# Side-chain swaps in a minibinder for a MarR family regulator

A tryptophan, set between two others along one helical stretch, was the most distinctive residue of the site on this target, a MarR family transcriptional regulator from Pseudomonadota. The binder was an 84-residue miniprotein. All structures, and all gains or losses in binding, were computed rather than measured.

Target sequence: MALEADLKDLGWEIWNRWREHGRRSGSMELTAAELDYLYALLSTPDGMRLTQLAALLRVSKASASTMVGKLEARGYLYRSACPEDGRAVLLHASDKARHIEKEEHDVYAETAAALRQGLDEQERRELERLLDKACKGLRRDD

Starting binder: SNLTLEQVAELIRKRRSRRALLISWFLLMSIRRAMDRGDEEKAEEYEREFLRHLGGDDDDEELSFEFTADSVDQLLDVAAEALR

The predicted pose of the binder on its target:
């Protein structure tokens, strides 16, 4: 009944859906460090060199090389020749890695759909209006 | 190896991805919920999952940590701050 309890219930629903998606795809097997690597590559569409990735994540080149090898073997990243310098190698997030990002978006979309199913059309509009207003108050970006 | 609270907190703080932090946060919440319910089996299950999630930097080293309600609450604060 209290808003706090409803927020807890919503959080658990989001988490349960996230775990289910990740278990089916295998993405829940990824460690925190592996996710740091993948999200760095996902945020860099043109790819990056191993030394750039290691510097960004503040890890040694050796550690980055080992981790990149593991992620490549699992299909989460691939290498290409650099267009400007054919001797240089660029690292890219694969489609499998992009699917991890989509999983996250899908979880929120599914949860929102589930919330709407319990409401009539007028209730859906009111909930969306009130929640948008409340969330804008949380995000005061001054 | 047997970690201190500050060592676990540092493993959380050094995360660069929001997804890794959110997973850490939810696993900590799951542990806390299991503790509140007195469900030791579920608490231990989530504790192992949390440590596996954080332990990917070191090859093959199995991490351990003594979870209490107080230490979990402190780690939740660390994760929440990192998500800010």
């Amino acid at each position: 009944m209290a808003l706090e309890a409803d927020l807890k219930d919503l959080g658990w629903e989001i988490w349960n859906r996230w775990r289910e998606h990740g278990r089916r795809s295998g993405s829940m097997e990824l460690t925190a460090a592996e996710l740091d690597y993948l999200y760095a590559l996902l945020s860099t569409p043109d790819g990056m060199r191993l030394t750039q990735l290691a510097a960004l994540l503040r890890v040694s080149k050796a550690s980055a090389s080992t981790m990149v090898g593991k992620l490549e073997a699992r299909g989460y990243l691939y290498r290409s020749a650099c267009p400007e310098d054919g001797r240089a190698v660029l690292l890219h997030a694969s489609d499998k890695a992009r699917h991890i990002e989509k999983e996250e978006h899908d979880v929120y979309a599914e949860t929102a759909a589930a919330l709407r199913q319990g409401l009539d059309e007028q209730e859906r509009r009111e909930l969306e209006r009130l929640l948008d207003k409340a969330c804008k108050g949380l995000r005061r970006d001054d | 190896s047997n970690l201190t609270l500050e060592q676990v907190a540092e493993l959380i703080r050094k995360r660069r991805s929001r997804r890794a932090l959110l997973i850490s946060w939810f696993l900590l919440m799951s542990i806390r919920r299991a503790m509140d319910r007195g469900d030791e089996e579920k608490a231990e299950e989530y504790e192992r999952e949390f440590l596996r999630h954080l332990g990917g930097d070191d090859d093959d080293e199995e991490l351990s940590f003594e979870f209490t309600a107080d230490s979990v609450d402190q780690l939740l604060d660390v994760a929440a701050e990192a998500l800010r």

At the start, the binder's second helix lay along the target's Trp12, Trp15 and Trp18. The preceding loop met target Asp36, and the third helix reached target Ala32. Each variant was built on the running best, initially this design. Residues below belong to the binder unless assigned to the target.

## Arginine 19 to lysine, isoleucine 23 to threonine, arginine 52 to lysine

The short version: likely much worse binding. Lys19 kept arginine's charge but lost its salt bridge to target Glu103 and hydrogen bond to the target backbone. Smaller, polar Thr23 only grazed target Trp15, where isoleucine had packed, and Lys52 lost hydrogen bonds to the backbone of target Met28 and Glu29.

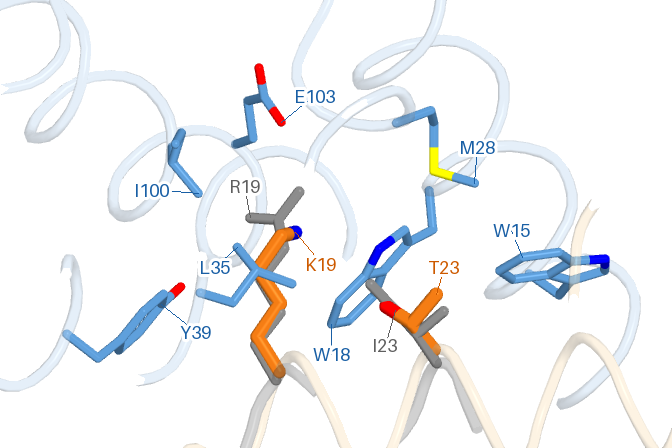
Arginine 19 to lysine and isoleucine 23 to threonine near target Trp15, Tyr39 and Glu103, with old side chains gray, new ones orange and target residues blue. These views use one predicted model apiece and draw its polar contacts as dashes; the description keeps to bonds found in a majority of the models.

## Arginine 19 to methionine, phenylalanine 26 to serine, leucine 54 to glutamate

Basically, these swaps pushed predicted binding far downward. Met19 lost target Glu103 and Tyr39. Phe26 had spanned target Gly11, Trp15 and Trp18, whereas little serine reached only Trp15, probably leaving nonpolar surface uncovered. Position 54 remained peripheral.

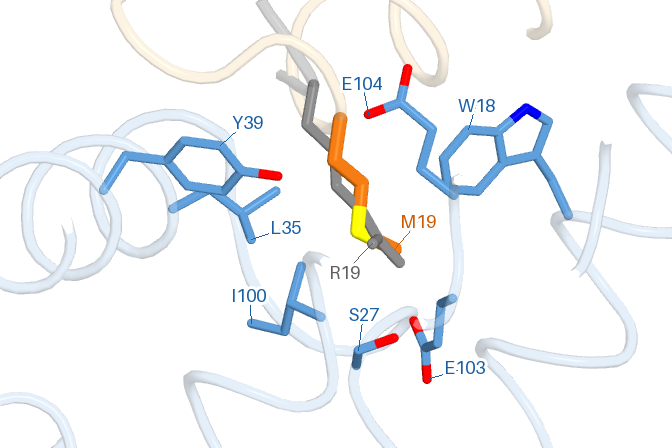
Arginine 19 to methionine near target Trp18, Leu35, Tyr39 and Glu103.

## Phenylalanine 26 to glutamine, methionine 29 to phenylalanine

This pair appeared to render the binder less potent than the running best in the model. Gln26 kept both target tryptophans but lost target Gly11, and a polar amide plausibly suited that surface less than a ring. Phe29 rested against target Trp12, as methionine had.

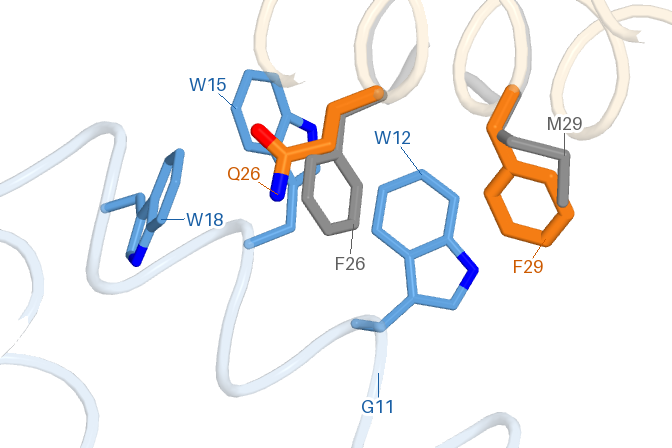
Phenylalanine 26 to glutamine and methionine 29 to phenylalanine near target Gly11, Trp12, Trp15 and Trp18.

## Serine 17 to glycine, aspartate 57 to asparagine

This form was predicted to grip the target less tightly. Ser17 had hydrogen-bonded to target Asp36 through both backbone and side chain while touching target Tyr39. Glycine, flexible and lacking a hydroxyl, kept only faint contact. Asn57's new contact with target Met67 apparently did not compensate.

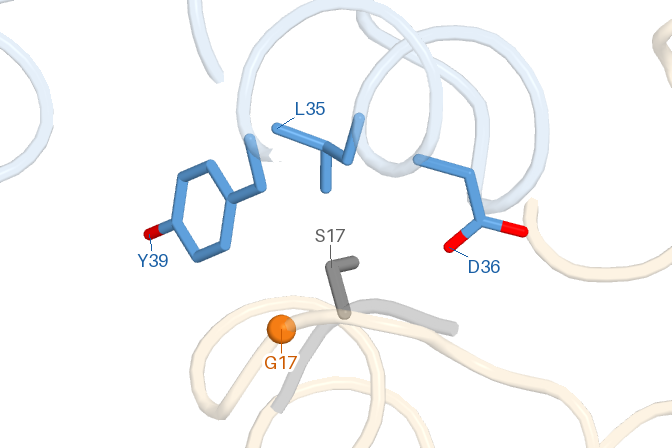
Serine 17 to glycine near target Leu35, Asp36 and Tyr39.

## Lysine 14 to methionine, arginine 16 to asparagine, leucine 22 to phenylalanine

Once these swaps were made, the binder was expected to hold far more loosely than the running best. Asn16 retained target Asp36 and Leu57 but lost a hydrogen bond to target Leu56's backbone. Phe22 lost leucine's contact with target Trp18, and Phe26 lost that tryptophan too, suggesting the bulkier ring fitted poorly. Position 14 stayed marginal.

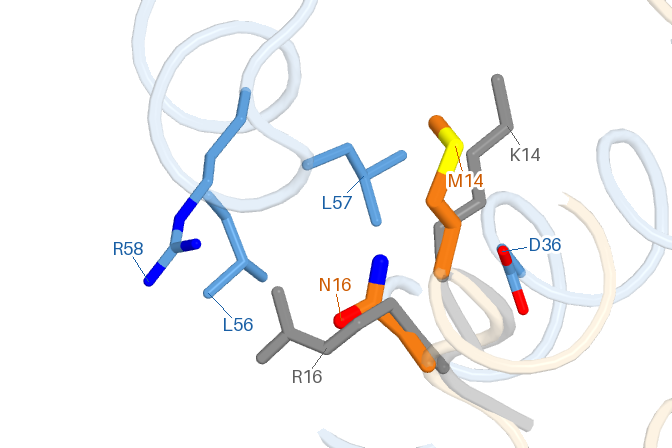
Arginine 16 to asparagine and lysine 14 to methionine near target Asp36, Leu56, Leu57 and Arg58.

## Arginine 19 to proline, arginine 37 to glutamine

In short: likely better binding, and both swaps were carried forward. Pro19 gave up arginine's polar bonds but touched target Trp18 and Tyr39, while Ile23 gained target Trp18 and Met28. Proline often suits the start of a helix and may have steadied this one. Position 37 had no lasting contact either way, and its share was not isolated.

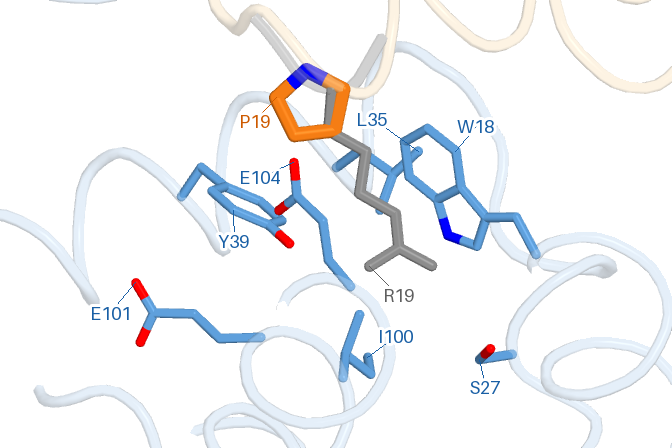
Arginine 19 to proline near target Trp18, Leu35 and Tyr39.

## Tryptophan 25 to tyrosine, leucine 27 to lysine, histidine 53 to phenylalanine

These swaps moved predicted binding upward, and all three joined the running best. Histidine had reached only target Ala32. Phe53 kept the backbone hydrogen bond there and extended over target Leu30, Thr31 and Leu35, a plausible benefit of its more hydrophobic ring. Lys27 touched target Trp15 as leucine had, and position 25 stayed off the interface. Some packing elsewhere lapsed, including Pro19 against target Trp18.

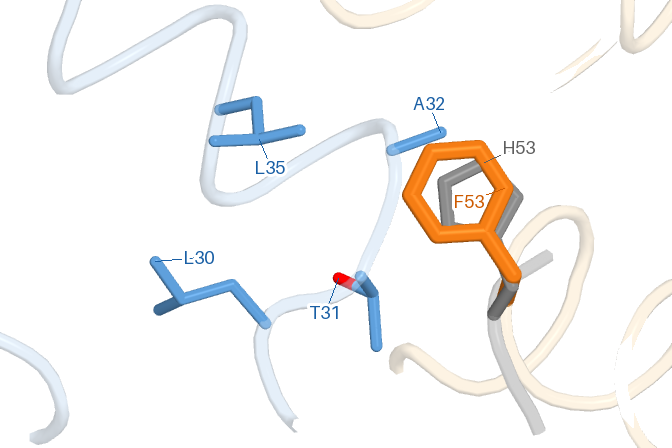
Histidine 53 to phenylalanine near target Leu30, Thr31, Ala32 and Leu35.

## Lysine 27 to serine, aspartate 57 to tryptophan

The model suggested that this pair made the binder less potent. Ser27 seemed too short to cover target Trp15 as lysine's chain had. Trp57 found no stable partner where aspartate had brushed the target, and Phe53 lost target Leu30.

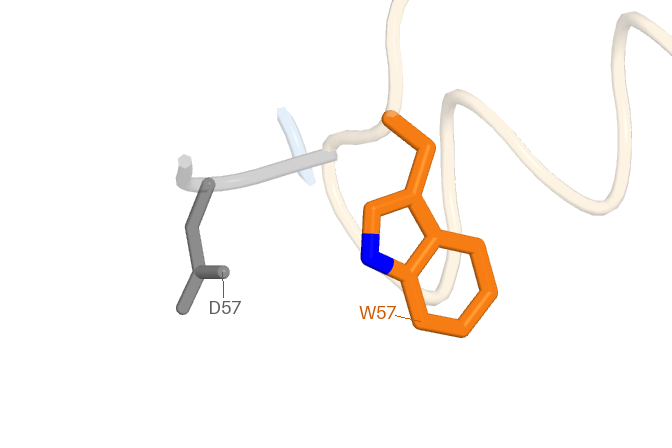
Aspartate 57 to tryptophan, with the old binder laid onto the new pose and no target residue near enough to draw.

## Serine 30 to alanine, arginine 52 to tyrosine, phenylalanine 53 to isoleucine

This form had a much weaker predicted grip. Branched Ile53 kept the backbone bond to target Ala32 but none of the ring's packing. Ala30 traded a hydrogen bond to target Trp15 for contact with target Trp12. Tyr52 gained a backbone partner in target Glu29, apparently too little to offset these losses.

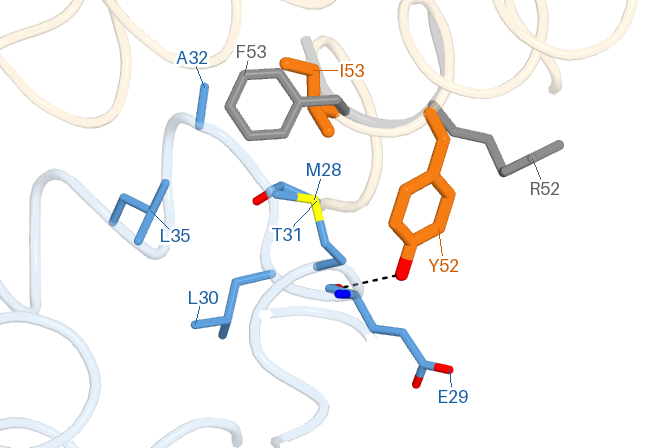
Phenylalanine 53 to isoleucine and arginine 52 to tyrosine near target Glu29, Leu30, Ala32 and Leu35.

## Arginine 15 to lysine, alanine 20 to glutamine, phenylalanine 26 to asparagine

With these swaps, the modelled hold was far looser than the running best's. Lys15 lost the salt bridge to target Asp36. Gln20 bonded to that aspartate, but Arg16 and Ser17 lost their hydrogen bonds to it, perhaps crowded out where alanine had left room. Asn26 kept only target Trp15.

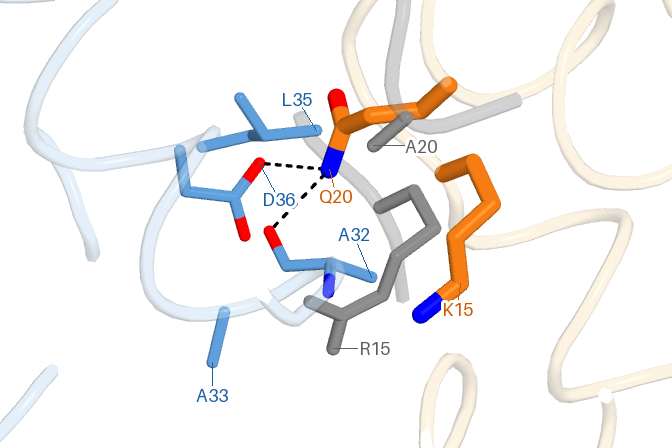
Alanine 20 to glutamine and arginine 15 to lysine near target Ala32, Leu35 and Asp36.

## Proline 19 to asparagine, leucine 54 to glutamate

The short version: likely worse binding. Asn19 kept proline's contact with target Tyr39 and added hydrogen bonds to it and to target Glu104, while position 54 still only skimmed target Ala32. The contacts did not explain the decline.

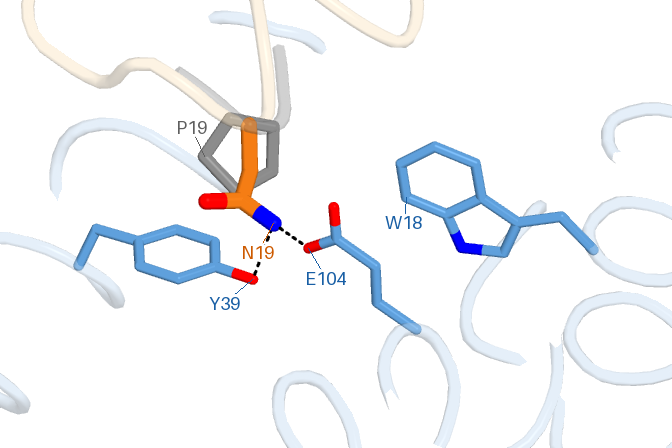
Proline 19 to asparagine near target Trp18, Tyr39 and Glu104.

## Arginine 15 to methionine, proline 19 to leucine, phenylalanine 53 to glutamate

Basically, this set drove predicted binding sharply downward. Neutral Met15 could not form the salt bridge to target Asp36. Glu53 kept only target Ala32, its charge probably ill suited to the neighbouring leucines. Leu19 exchanged target Tyr39 for Trp18, Leu35 and Ile100.

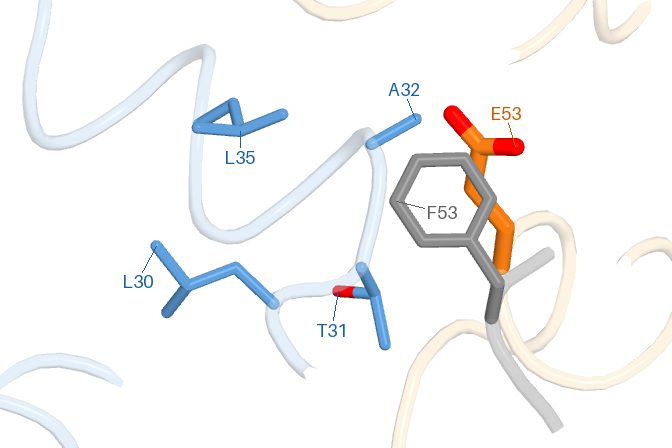
Phenylalanine 53 to glutamate near target Leu30, Thr31, Ala32 and Leu35.

## Isoleucine 23 to phenylalanine, glutamate 49 to lysine

These swaps left the binder about equally potent in the model and were not kept. Phe23 added target Met28 and Leu35 to isoleucine's tryptophan contacts, but Lys49 lost the salt bridge to target Arg19 and Phe53 lost target Leu30. Gains and losses may have cancelled.

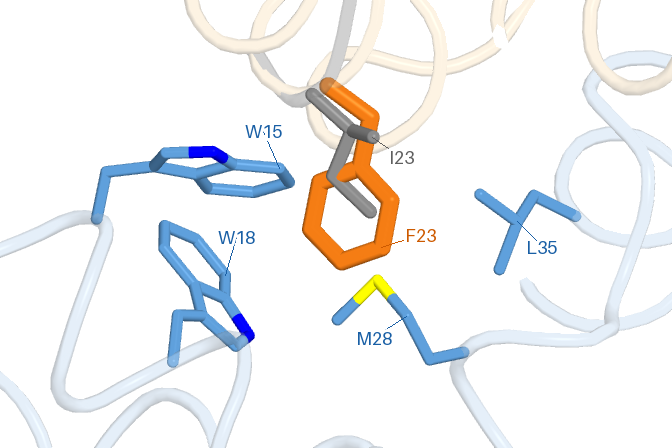
Isoleucine 23 to phenylalanine near target Trp15, Trp18, Met28 and Leu35.

## Arginine 16 to tyrosine, proline 19 to isoleucine

This form was predicted to grip about as tightly, so the running best stood. Tyr16 preserved the backbone bond to target Asp36, added target Ala40 and Leu56, and removed a positive charge beside target Arg58. Ile19 added target Trp18 and Leu35, while Ala20 lost that leucine. Broader contact brought no evident gain.

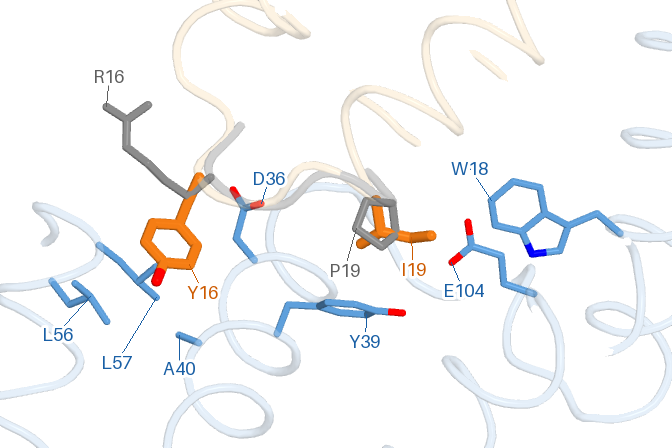
Arginine 16 to tyrosine and proline 19 to isoleucine near target Trp18, Asp36, Tyr39 and Leu56.

## Arginine 15 to tyrosine, phenylalanine 26 to lysine, arginine 33 to tyrosine

Once these were made, the expected grip was much looser than the running best's. Tyr15 touched target Asp36 but offered no countercharge. Lys26 kept target Trp18 and a backbone hydrogen bond with target Trp15, yet lost the ring's coverage of target Gly11 and Ile14. Tyr33 met target Trp12, as arginine had.

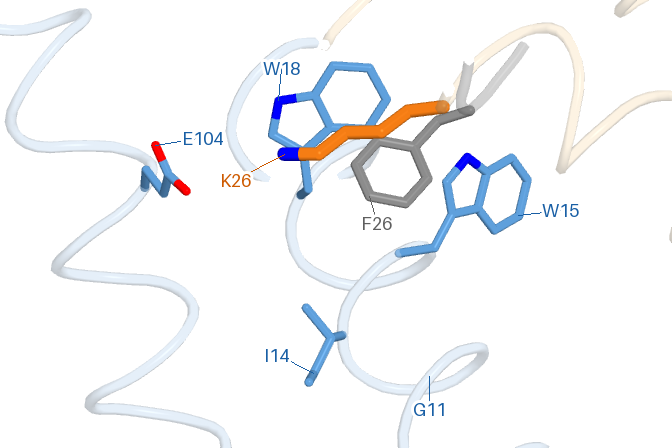
Phenylalanine 26 to lysine near target Gly11, Ile14, Trp15 and Trp18.

## Arginine 15 to isoleucine, serine 30 to tyrosine

In brief: likely much worse binding. Ile15 kept target Ala32 but lost the Asp36 salt bridge. Tyr30 reached further than serine, touching target Trp12 and Arg19 and bonding to target Asn16 and the Trp15 backbone. The missing bridge was the more evident cost, though tyrosine's bulk could have contributed.

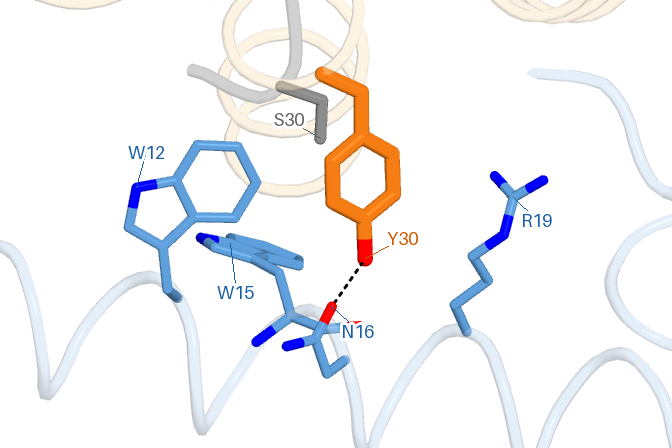
Serine 30 to tyrosine near target Trp12, Trp15, Asn16 and Arg19.

## Glutamate 49 to arginine, phenylalanine 53 to histidine

This pair pushed predicted binding downward. Restoring histidine shrank that position's contacts to target Ala32 alone, and Arg49 lost the salt bridge to target Arg19. The earlier charge reversal at 49 had been tolerated alongside Phe23, which pointed tentatively to position 53.

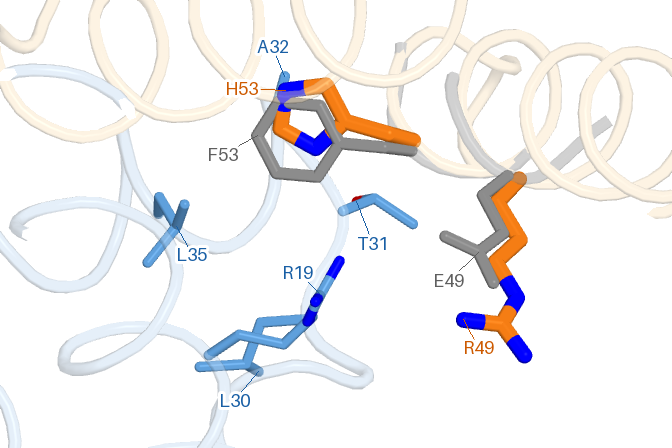
Phenylalanine 53 to histidine and glutamate 49 to arginine near target Arg19, Leu30, Ala32 and Leu35.

## Arginine 16 to isoleucine, serine 17 to asparagine, leucine 22 to methionine

The model suggested that these swaps rendered the binder less potent. Ile16 and Met22 largely preserved their predecessors' contacts. Asn17 still bonded to target Asp36 through its side chain but lost the backbone bond, suggesting that compact serine fitted the loop better.

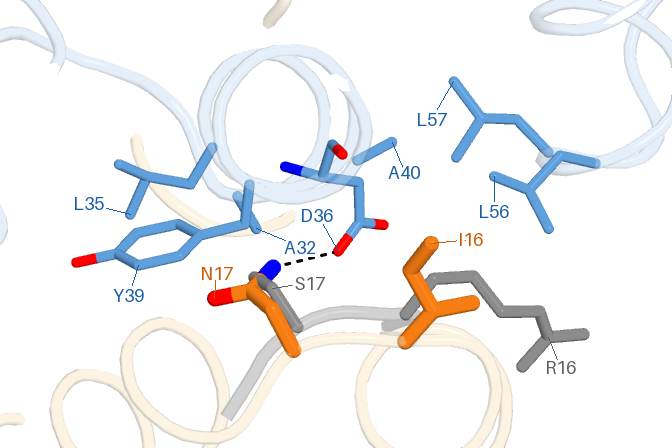
Arginine 16 to isoleucine and serine 17 to asparagine near target Asp36, Tyr39 and Leu57.

## Arginine 15 to lysine, proline 19 to alanine, arginine 33 to valine

This form was computed to grip far less tightly. Ala19 and Val33 retained target Tyr39 and Trp12, respectively, though Ala20 lost target Leu35. Lys15 again failed to bridge to target Asp36, suggesting that arginine's reach and forked tip mattered beyond its charge.

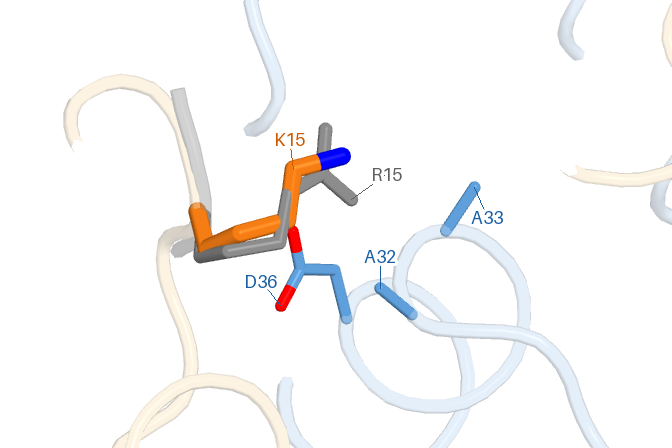
Arginine 15 to lysine near target Ala32, Ala33 and Asp36.

## What this target wants from a binder

The overall best design carried Pro19, Tyr25, Lys27, Gln37 and Phe53. It was predicted to bind better than the start, through a confidently modelled interface.

Final binder: SNLTLEQVAELIRKRRSRPALLISYFKLMSIRRAMDQGDEEKAEEYEREFLRFLGGDDDDEELSFEFTADSVDQLLDVAAEALR

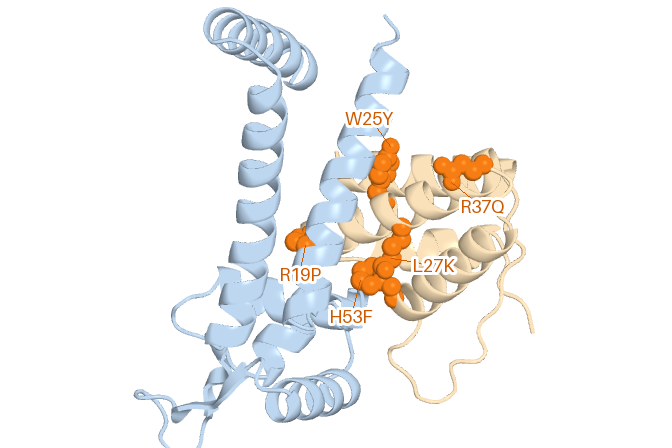
The whole final complex, with the target pale blue, the binder pale orange and side chains that differ from the start as orange spheres.

Because swaps always came in groups, each positional preference remained an inference. Around target Asp36, the predictions favored Arg15 for a salt bridge, Ser17 for paired hydrogen bonds and small Ala20 nearby. Every variant replacing Arg15 fared far worse, even with lysine. Position 16 bonded through its backbone and tolerated tyrosine.

Along the target's tryptophans, the predictions favored Phe26, supported by Leu22, a sizeable hydrophobic residue at 23, a long chain at 27 and hydrogen-bonding Ser30. Proline suited position 19, with isoleucine also tolerated. Phe53 appeared to suit the patch from target Leu30 to Leu35.

The predictions argued against replacing either phenylalanine with a polar, charged or smaller side chain, disturbing the bonds to target Asp36, or assuming that extra contacts meant tighter binding.